Design review of an antibody Fv against a Rhodospirillales peroxiredoxin family protein

The target was a peroxiredoxin family protein from Rhodospirillales.

Target sequence: MKETSRRRLSVVLFSGDYDRVHYSLAIASAAAAIDRPVSLFLTGNGLKLILDDFEGVPGWSLLGNSENGQSALKRDQEHHKNGICTIDATLKACVELNVKIYRCEMGIVIAGLNKKAFRDDLPLKSGGLSTFLSEAEKDGGQIIFI

Starting Fv, with its heavy chain (HC) and light chain (LC) each numbered sequentially: VH: QVQLQESGPGLVKPSETLSLTCTVSGKSVSDQSLHWVRQAPGKGLEWLGVIDLYGNTNYNTPFTSRLTISVDTSKNQFSLKLSSVTAADTAVYYCARQTTSTIAHWGQGTLVTVSS VL: EIVLTQSPDFQSVTPKEKVTITCRASQSVSTSLHWYQQKPDQSPKLLIKHASKLASGIPSRFSGSGSGTDFTLTINSLEAEDAATYYCQQSKSNRPTFGQGTKLEIK

The two are predicted to dock like this:
């Protein structure tokens, strides 16, 4: 447990659009890197970030297109080419920096997803909005909704 | 539904280059992370390397000077080249596909013998 | 390099018995440790992923446990078709390694 007086940053990721998901990870990892406690609450179409691979292709490739019209996979490959951290690399950095990542049970239903379709290589916590809000209010924390 | 099939010569002379190809049916080789693993007769599994969906390669340390993994998207294949082979390189060579950080789907393997 | 050491190297077993195979990592791999079964003249087959999660299509008599450096594969009621060599493999580092293997034979 980090000993810090810094306020927790709690990110609700509801959007399934690639750009919003990618930048949410950027914000979360950046906050964690300056020793803020961070919670990332995945719900709605944001849950597509943590889908298991299918037919050898990353599950997050099912995220919605970037605003420039590129598919999630093509946009992420373009980021790599331009020296920008990729979505899976940033997600793993969040894990290494002890970001708490929640999989919202209600969000699974909202997004029409199968509970068995999620990757199992990450330390995901299960929980609902009440669990998230209780954690987020500790120490005067901040909430961002995306 | 995704299938992997190794192909290449079964006999390679010492000091030459071992060259194998893995044909992947289904999704594009450029959208996947794909591995080579080998197994010498009567021995355990030895990871050789990977090429990821960004085109980055990572090789097992003893092979960094001799091993090249590459893709051919037009044929949906990825390949292994191992230079300067010796009898110690005799093995069954497997190609395999990664799923969520596990090497989950394996080809049937092809035996390559290094002999004069 | 993360070295994985399995125990035992070989075990002769009787059907219906409980079988335990261990894998020790030279440094922590958290839960990034997987188990494979390889029958003679066949490709390896994923049994257990991420220490304890059963791979698709694998019978429930197989189970895995552990985290950090010490891991166990258990076969609760051995069947004849379980005669094979079993390997652990870590994916914690960017250079996966395999254990040396454990061969199970039926008495």
């Amino acid at each position: 447990m980090k000993e810090t007086s810094r306020r927790r940053l709690s990110v609700v990721l509801f959007s399934g659009d690639y750009d919003r998901v990618h930048y949410s990870l950027a914000i979360a990892s950046a906050a964690a890197a300056i020793d803020r406690p961070v919670s990332l609450f995945l719900t709605g179409n944001g849950l597509k970030l943590i889908l298991d691979d299918f037919e050898g292709v990353p599950g997050w490739s099912l995220l919605g297109n970037s605003e420039n019209g590129q598919s999630a996979l093509k946009r992420d490959q373009e980021h790599h080419k331009n020296g920008i951290c990729t979505i899976d690399a940033t997600l793993k950095a969040c894990v290494e920096l002890n970001v708490k990542i929640y999989r919202c049970e209600m969000g699974i239903v909202i997004a029409g997803l199968n509970k068995k379709a999620f990757r199992d290589d990450l330390p995901l916590k299960s929980g609902g909005l009440s669990t998230f809000l209780s954690e987020a209010e500790k120490d005067g924390g901040q909430i961002i909704f995306i | 539904q995704v299938q992997l099939q190794e192909s290449g010569p079964g006999l390679v002379k010492p000091s030459e280059t071992l060259s194998l190809t893995c044909t992947v049916s289904g999704k594009s080789v450029s959208d996947q992370s794909l591995h080579w693993v080998r197994q010498a007769p009567g021995k355990g599994l030895e990871w050789l390397g990977v090429i990821d969906l960004y085109g980055n390669t990572n090789y097992n340390t003893p092979f960094t000077s001799r091993l090249t993994i590459s893709v051919d998207t037009s044929k949906n294949q990825f390949s292994l080249k191992l230079s300067s082979v010796t009898a110690a390189d005799t093995a069954v060579y497997y190609c395999a596909r990664q799923t969520t950080s596990t090497i989950a789907h394996w080809g049937q393997g092809t035996l390559v013998t290094v002999s004069s | 390099e993360i070295v994985l050491t399995q125990s035992p190297d070989f075990q002769s077993v009787t059907p219906k018995e409980k079988v335990t195979i261990t894998c020790r990592a030279s440094q922590s791999v958290s839960t990034s440790l997987h188990w494979y079964q390889q029958k003679p003249d066949q490709s390896p087959k994923l049994l257990i992923k991420h220490a304890s999660k059963l791979a698709s299509g694998i019978p429930s008599r197989f189970s895995g446990s552990g985290s950090g450096t010490d891991f166990t594969l258990t076969i609760n009621s051995l069947e004849a078709e379980d005669a094979a060599t079993y390997y652990c493999q870590q994916s914690k580092s960017n250079r996966p390694t395999f254990g040396q293997g454990t061969k199970l034979e039926i008495k």

All structures were predicted, and every effect on binding was computed from them rather than measured.

The first mutant, HC K27F+Q32H+D52S, was predicted to be severely damaging. In the starting design, HC Lys27 in CDR-H1 formed a salt bridge with target Glu55 and lay against target Val57, while HC Gln32 rested on target Gly56. HC Asp52 in CDR-H2 had no consistent partner. The mutant could not be placed reliably on the target, so its contacts were unknown. Phenylalanine cannot pair with a glutamate as lysine does, but the damage could not be assigned to any single change.

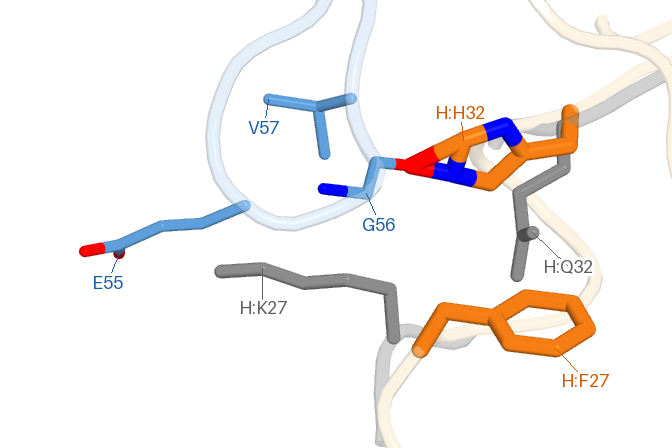
HC Q32H and K27F are shown near target Glu55, Gly56 and Val57, with old side chains in gray, new ones in orange and target residues in blue. Here and below, any dashes link polar atoms that lie close in one sampled model; some don't hold up in repeat predictions, and the text doesn't count them.

HC K27F+S30D+S101G, also made from the starting design, was expected to reduce affinity greatly. Along with the lysine facing target Glu55, it replaced serines at the margins of the interface: HC Ser30 grazed target Gln77, and HC Ser101 in CDR-H3 only brushed target Lys92 and Asp121. Again no dependable complex emerged. K27F was common to both mutants so far, which made it a suspect without isolating it.

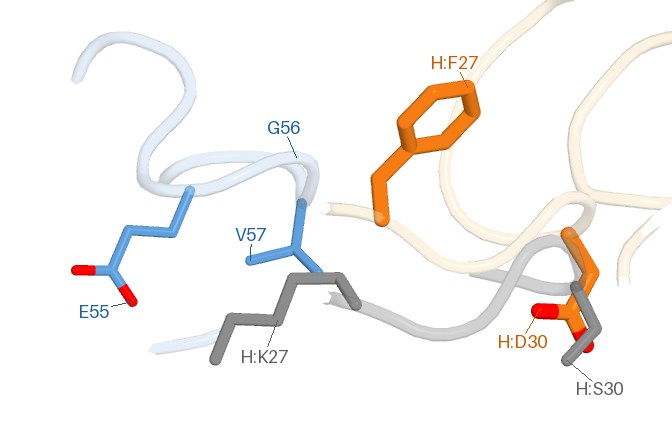
HC K27F and S30D are shown with target Glu55, Gly56 and Val57.

With HC S30D alone, the modelled interface deteriorated. Where the serine had scarcely reached target Gln77, the aspartate hydrogen-bonded to it through the main chain and formed a salt bridge with target Lys74. Nearby, HC Lys27 gained a hydrogen bond to the backbone of target Glu55, and HC Gln32 engaged target Asp53 and Pro58. These gains did not explain the result, and the starting design remained the parent sequence.

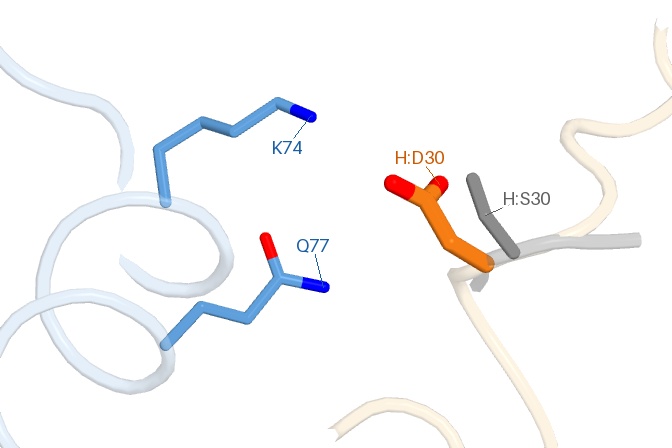
HC S30D is shown with target Lys74 and Gln77.

The HC K27T+D31T+N56P mutant was predicted to bind far more weakly. It replaced the lysine paired with target Glu55, the aspartate lying against target Leu73, and the CDR-H2 asparagine that hydrogen-bonded to target His80. Its binding geometry was too uncertain to read. Threonine lacks the reach and charge of lysine, and proline restricts the backbone while offering no side-chain hydrogen bond, so several causes were plausible.

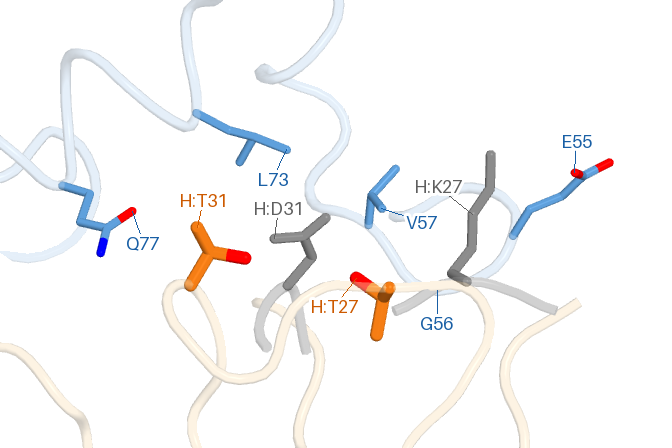
HC D31T and K27T appear beside target Glu55, Gly56, Val57, Leu73 and Gln77.

HC R97Y was predicted to be highly damaging. HC Arg97, at the base of CDR-H3, had rested against target Gly56, and with tyrosine there the model found no convincing way to bind. That glycine lies in a loop with target Asp52, Asp53 and Glu55, so a flexible, positive side chain probably suited the site better than a rigid, neutral ring.

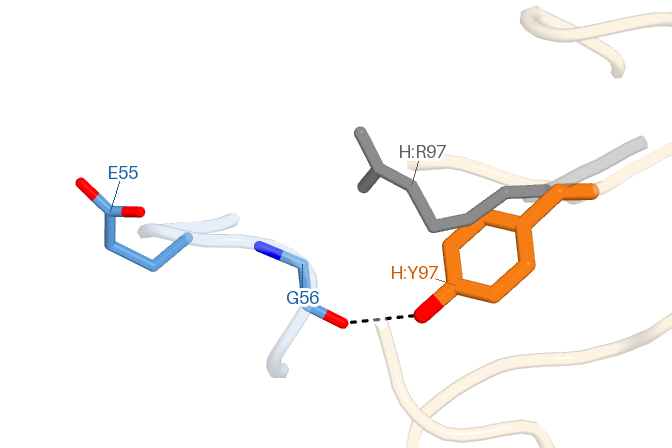
HC R97Y is shown with target Glu55 and Gly56.

HC S30T was expected to reduce affinity sharply. The serine had made only glancing contact with target Gln77, yet adding a methyl group left the complex without a trustworthy arrangement. So slight a contact could not account for the effect. One possibility was that CDR-H1 accommodated a side chain branched next to the backbone poorly at this position.

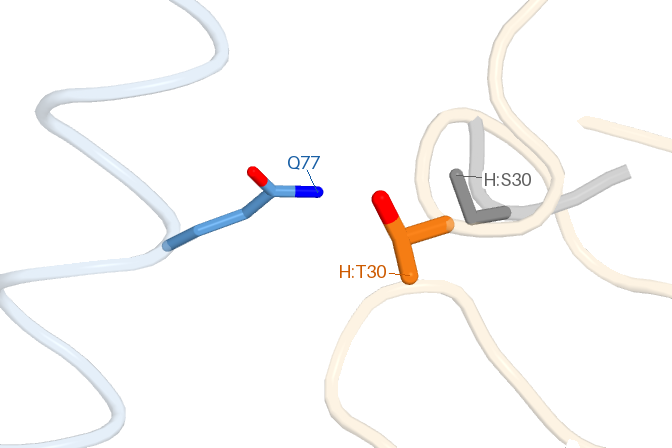
HC S30T is shown beside target Gln77.

HC N56D was expected to enhance affinity greatly. Both the old asparagine and the new aspartate hydrogen-bonded to target His80, which sits in a helix. The two side chains are nearly the same size, so the likely benefit was charge: a carboxylate is a stronger hydrogen-bond acceptor than an amide, and would be especially favored if the histidine were protonated. Elsewhere, HC Lys27 gained contact with target Phe54. This mutant became the parent sequence.

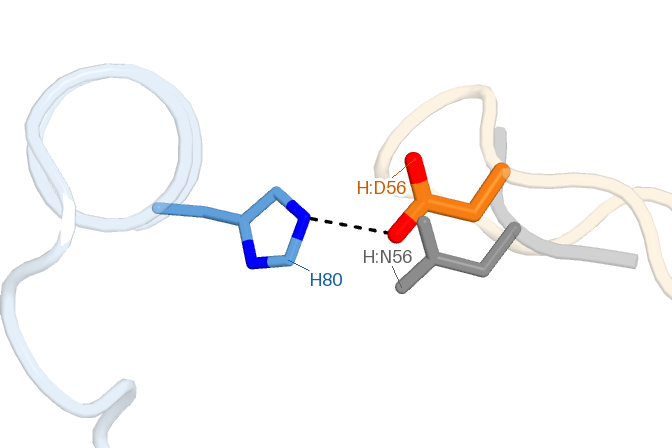
HC N56D is shown beside target His80.

On that new background, HC S30I made the modelled interface deteriorate markedly. The main chain at this position hydrogen-bonded to target Gln77 with either serine or isoleucine. The losses lay elsewhere, as HC Lys27 left target Phe54, HC Gln32 left target Gly56 and HC Leu53 left target Pro58. Extra bulk may have disturbed the seating of the loops. That reading fitted all the replacements of HC Ser30, since each was larger than serine, and the beta-branched threonine and isoleucine cost the most.

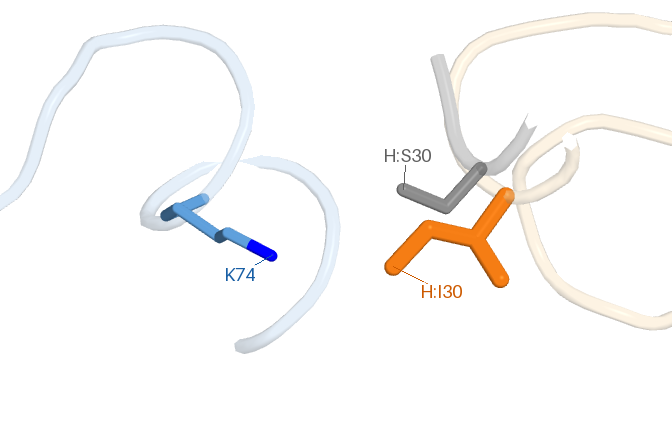
HC S30I is shown with target Lys74.

The HC Y54R mutant was predicted to bind much more weakly. In the parent sequence, HC Tyr54 in CDR-H2 hydrogen-bonded to target Asp76 and nestled against target Asp76, Gln77, His80 and Thr86. The arginine version yielded no reliable structure of the complex. Although arginine could in principle pair with the aspartate, it probably could not reproduce the fit of a flat ring with a precisely placed hydroxyl.

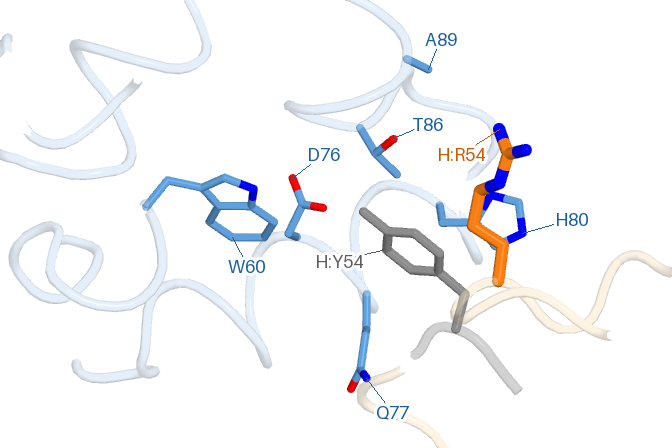
HC Y54R appears among target Trp60, Asp76, Gln77, His80, Thr86 and Ala89.

A large reduction in affinity was expected from HC Q32H. Histidine kept the glutamine's contact with target Gly56, and HC Thr100 gained a hydrogen bond to target Asp53. However, the framework residue HC Val2 parted from target Glu55, HC Lys27 from target Phe54 and HC Leu53 from target Pro58. The stiffer ring may have preserved its own contact at the expense of the surrounding fit.

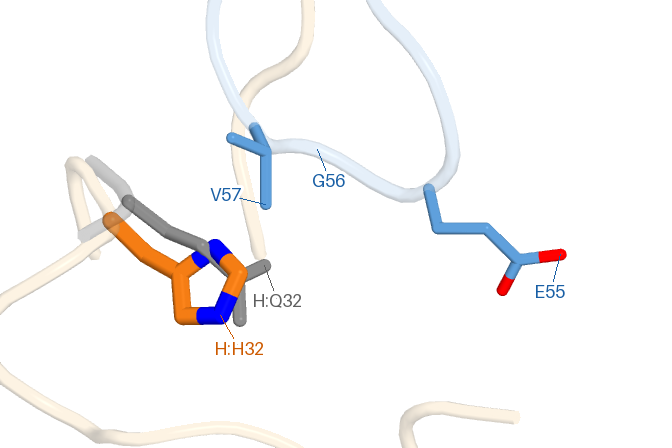
HC Q32H is shown with target Glu55, Gly56 and Val57.

LC H50N was predicted to be damaging. LC His50 in CDR-L2 had lain across target Asp120 and Asp121. Asparagine still touched target Asp121 but exchanged the packing on target Asp120 for a hydrogen bond. HC Thr100 gained a hydrogen bond to target Asp53, while HC Lys27, Gln32 and Leu53 lost their respective contacts with target Phe54, Gly56 and Pro58. The broader histidine ring seemed to support the Fv on this acidic loop better than a small amide did.

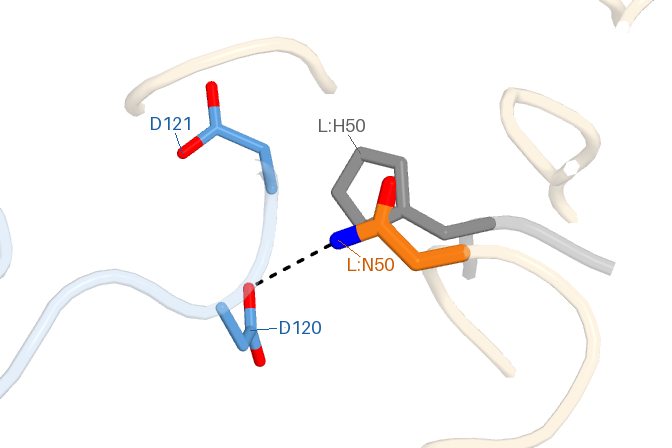
LC H50N is shown with target Asp120 and Asp121.

With HC Q32N, the modelled interface deteriorated substantially. The shorter amide gave up target Gly56 and hydrogen-bonded to target Asp53, and HC Lys27, Arg97 and Thr100 gained hydrogen bonds to the backbone of the same target loop. Meanwhile, packing disappeared between HC Val2 and target Glu55, HC Lys27 and target Phe54, and HC Asp31 and target Leu73. As with histidine, new hydrogen bonds came with lost packing, suggesting that the length and flexibility of glutamine helped its neighbours settle.

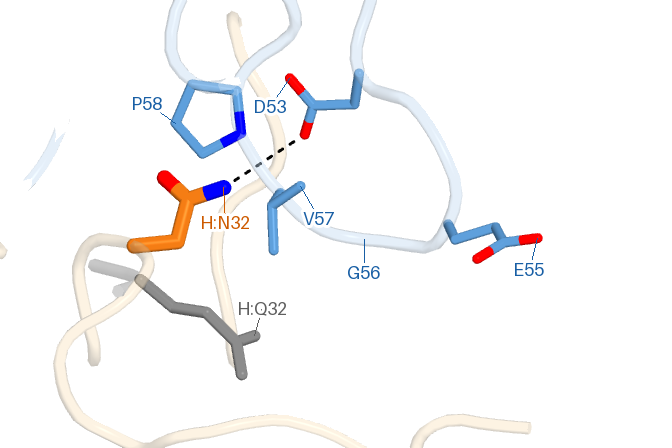
HC Q32N appears with target Asp53, Glu55, Gly56, Val57 and Pro58.

HC T100S was predicted to be tolerated, with essentially no change in binding. At this CDR-H3 position, serine retained the side-chain hydrogen bond to target Asp52 and the main-chain bond to target Asp53, but no longer touched target Asp121. The hydroxyl and backbone therefore appeared to matter more than the methyl group. With no advantage, the change was not carried forward.

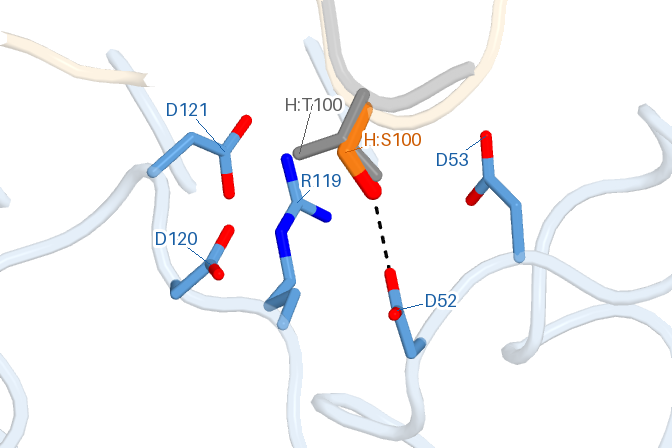
HC T100S is shown with target Asp52, Asp53, Arg119, Asp120 and Asp121.

HC Y54F was expected to reduce affinity by a wide margin. The ring still lay against target Gln77, His80 and Thr86, but without the hydroxyl it neither hydrogen-bonded to nor touched target Asp76. HC Lys27 also lost contact with target Phe54. Together with the arginine result, this suggested that the site needed the whole tyrosine, with the ring holding a hydrogen-bond donor against the aspartate.

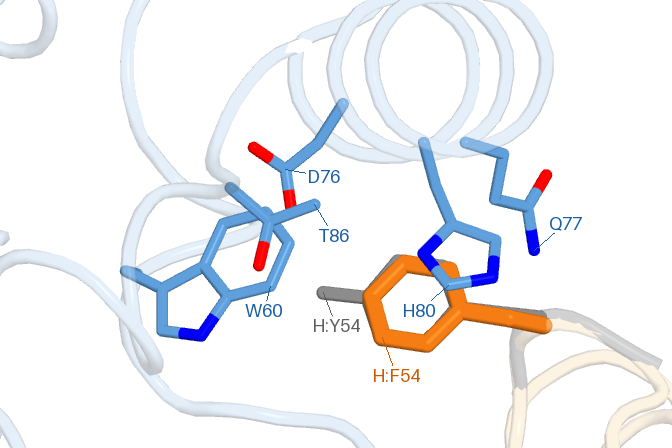
HC Y54F appears among target Trp60, Asp76, Gln77, His80 and Thr86.

The HC T99K mutant was predicted to bind more tightly. Threonine at this CDR-H3 position had simply rested against target Asp53, whereas lysine formed a salt bridge with target Asp52. A long, positive side chain plausibly made use of a charge in the acidic loop that threonine could not complement. The change joined HC N56D in the parent sequence.

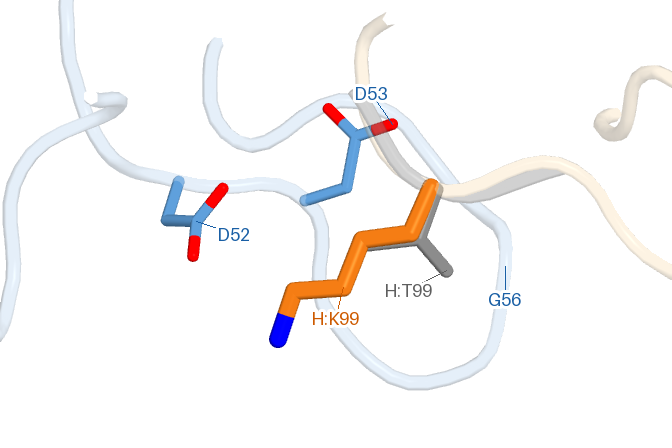
HC T99K is shown with target Asp52, Asp53 and Gly56.

With HC D31T+L34D+Q98T, the modelled interface improved. HC Thr31 kept the contact with target Leu73 but lacked the aspartate's hydrogen bond to target Gln77. HC position 34 had no persistent contact before or after, and HC Thr98 only skimmed target Asp53, much as glutamine had skimmed target Asp53 and Gly56. Around them, HC Gln32 moved off target Gly56 to hydrogen-bond with target Asp53 and lean on target Pro58, and HC Val2 reached target Gly56. HC Leu53 lost target Pro58, and HC Arg97 lost target Glu55. The benefit may have come from this rearrangement, but no single change could be credited. All three entered the parent sequence.

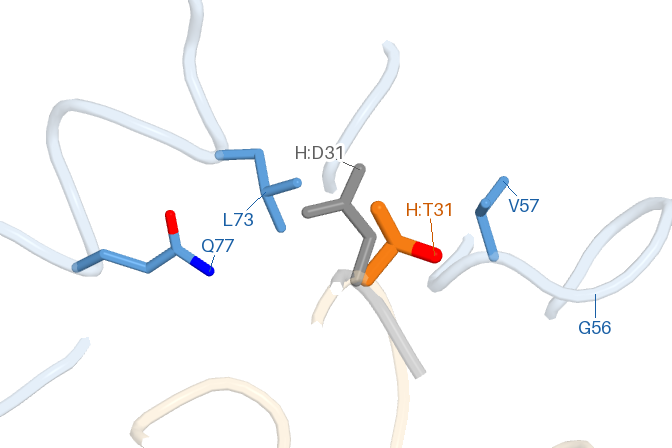
HC D31T is shown with target Gly56, Val57, Leu73 and Gln77.

HC R97S was predicted to be strongly damaging. The arginine had lain against target Gly56 and hydrogen-bonded to its backbone, whereas serine made no lasting contact. CDR-H1 rearranged, with HC Lys27 touching target Gly56 and HC Thr31 bonding to that glycine's backbone and meeting target Val57. In exchange, HC Lys27 lost its packing on target Glu55 and Val57, and HC Val2 lost target Gly56. Since both a large and a small neutral replacement fared badly, the reach and charged tip of arginine were probably what the site required. The change was not kept.

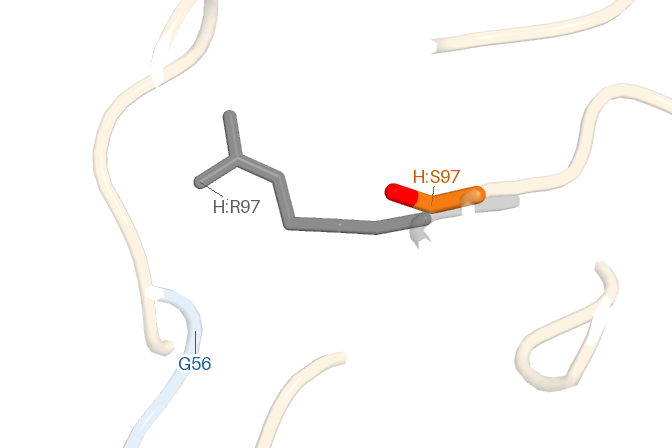
HC R97S is shown beside target Gly56.

The best design overall carried HC D31T+L34D+N56D+Q98T+T99K with an unchanged LC. It was predicted to bind far more tightly than the starting design, and its interface was modelled with confidence.

Final sequence: VH: QVQLQESGPGLVKPSETLSLTCTVSGKSVSTQSDHWVRQAPGKGLEWLGVIDLYGDTNYNTPFTSRLTISVDTSKNQFSLKLSSVTAADTAVYYCARTKTSTIAHWGQGTLVTVSS VL: EIVLTQSPDFQSVTPKEKVTITCRASQSVSTSLHWYQQKPDQSPKLLIKHASKLASGIPSRFSGSGSGTDFTLTINSLEAEDAATYYCQQSKSNRPTFGQGTKLEIK

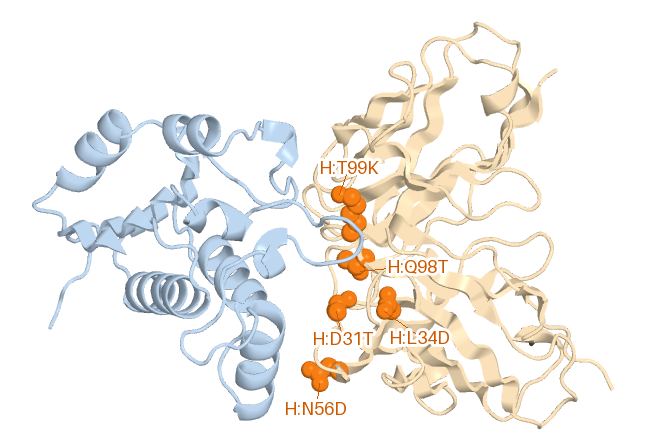
The whole final complex is shown with the target in pale blue, the binder in pale orange and the side chains that differ from the start as orange spheres.

Taken together, the predictions favored a binder that met the target's acidic loop from Asp52 to Gly56 with long, positive side chains and hydrogen-bond donors. HC Arg97 against target Gly56 and HC Lys99 against target Asp52 were each supported by single changes. HC position 100 accepted either threonine or serine, both offering a hydroxyl to target Asp52, and HC position 32 favored glutamine over histidine or asparagine. HC Lys27 paired with target Glu55 and looked worth keeping, although it was only ever replaced alongside other residues.

At the target helix bearing Asp76, Gln77 and His80, the predictions favored tyrosine at HC position 54, aspartate at HC position 56 and a small serine at HC position 30. Positive charge was thus a local preference, since the largest single gain came from an acid facing target His80. At target Asp120 and Asp121, LC His50 was preferred to asparagine, with the untested LC Lys49 and Lys53 also contacting target Asp120. The models argued against enlarging HC Ser30, replacing HC Arg97 or removing the hydroxyl of HC Tyr54, and against accepting a new hydrogen bond as evidence of improvement without checking the packing around it.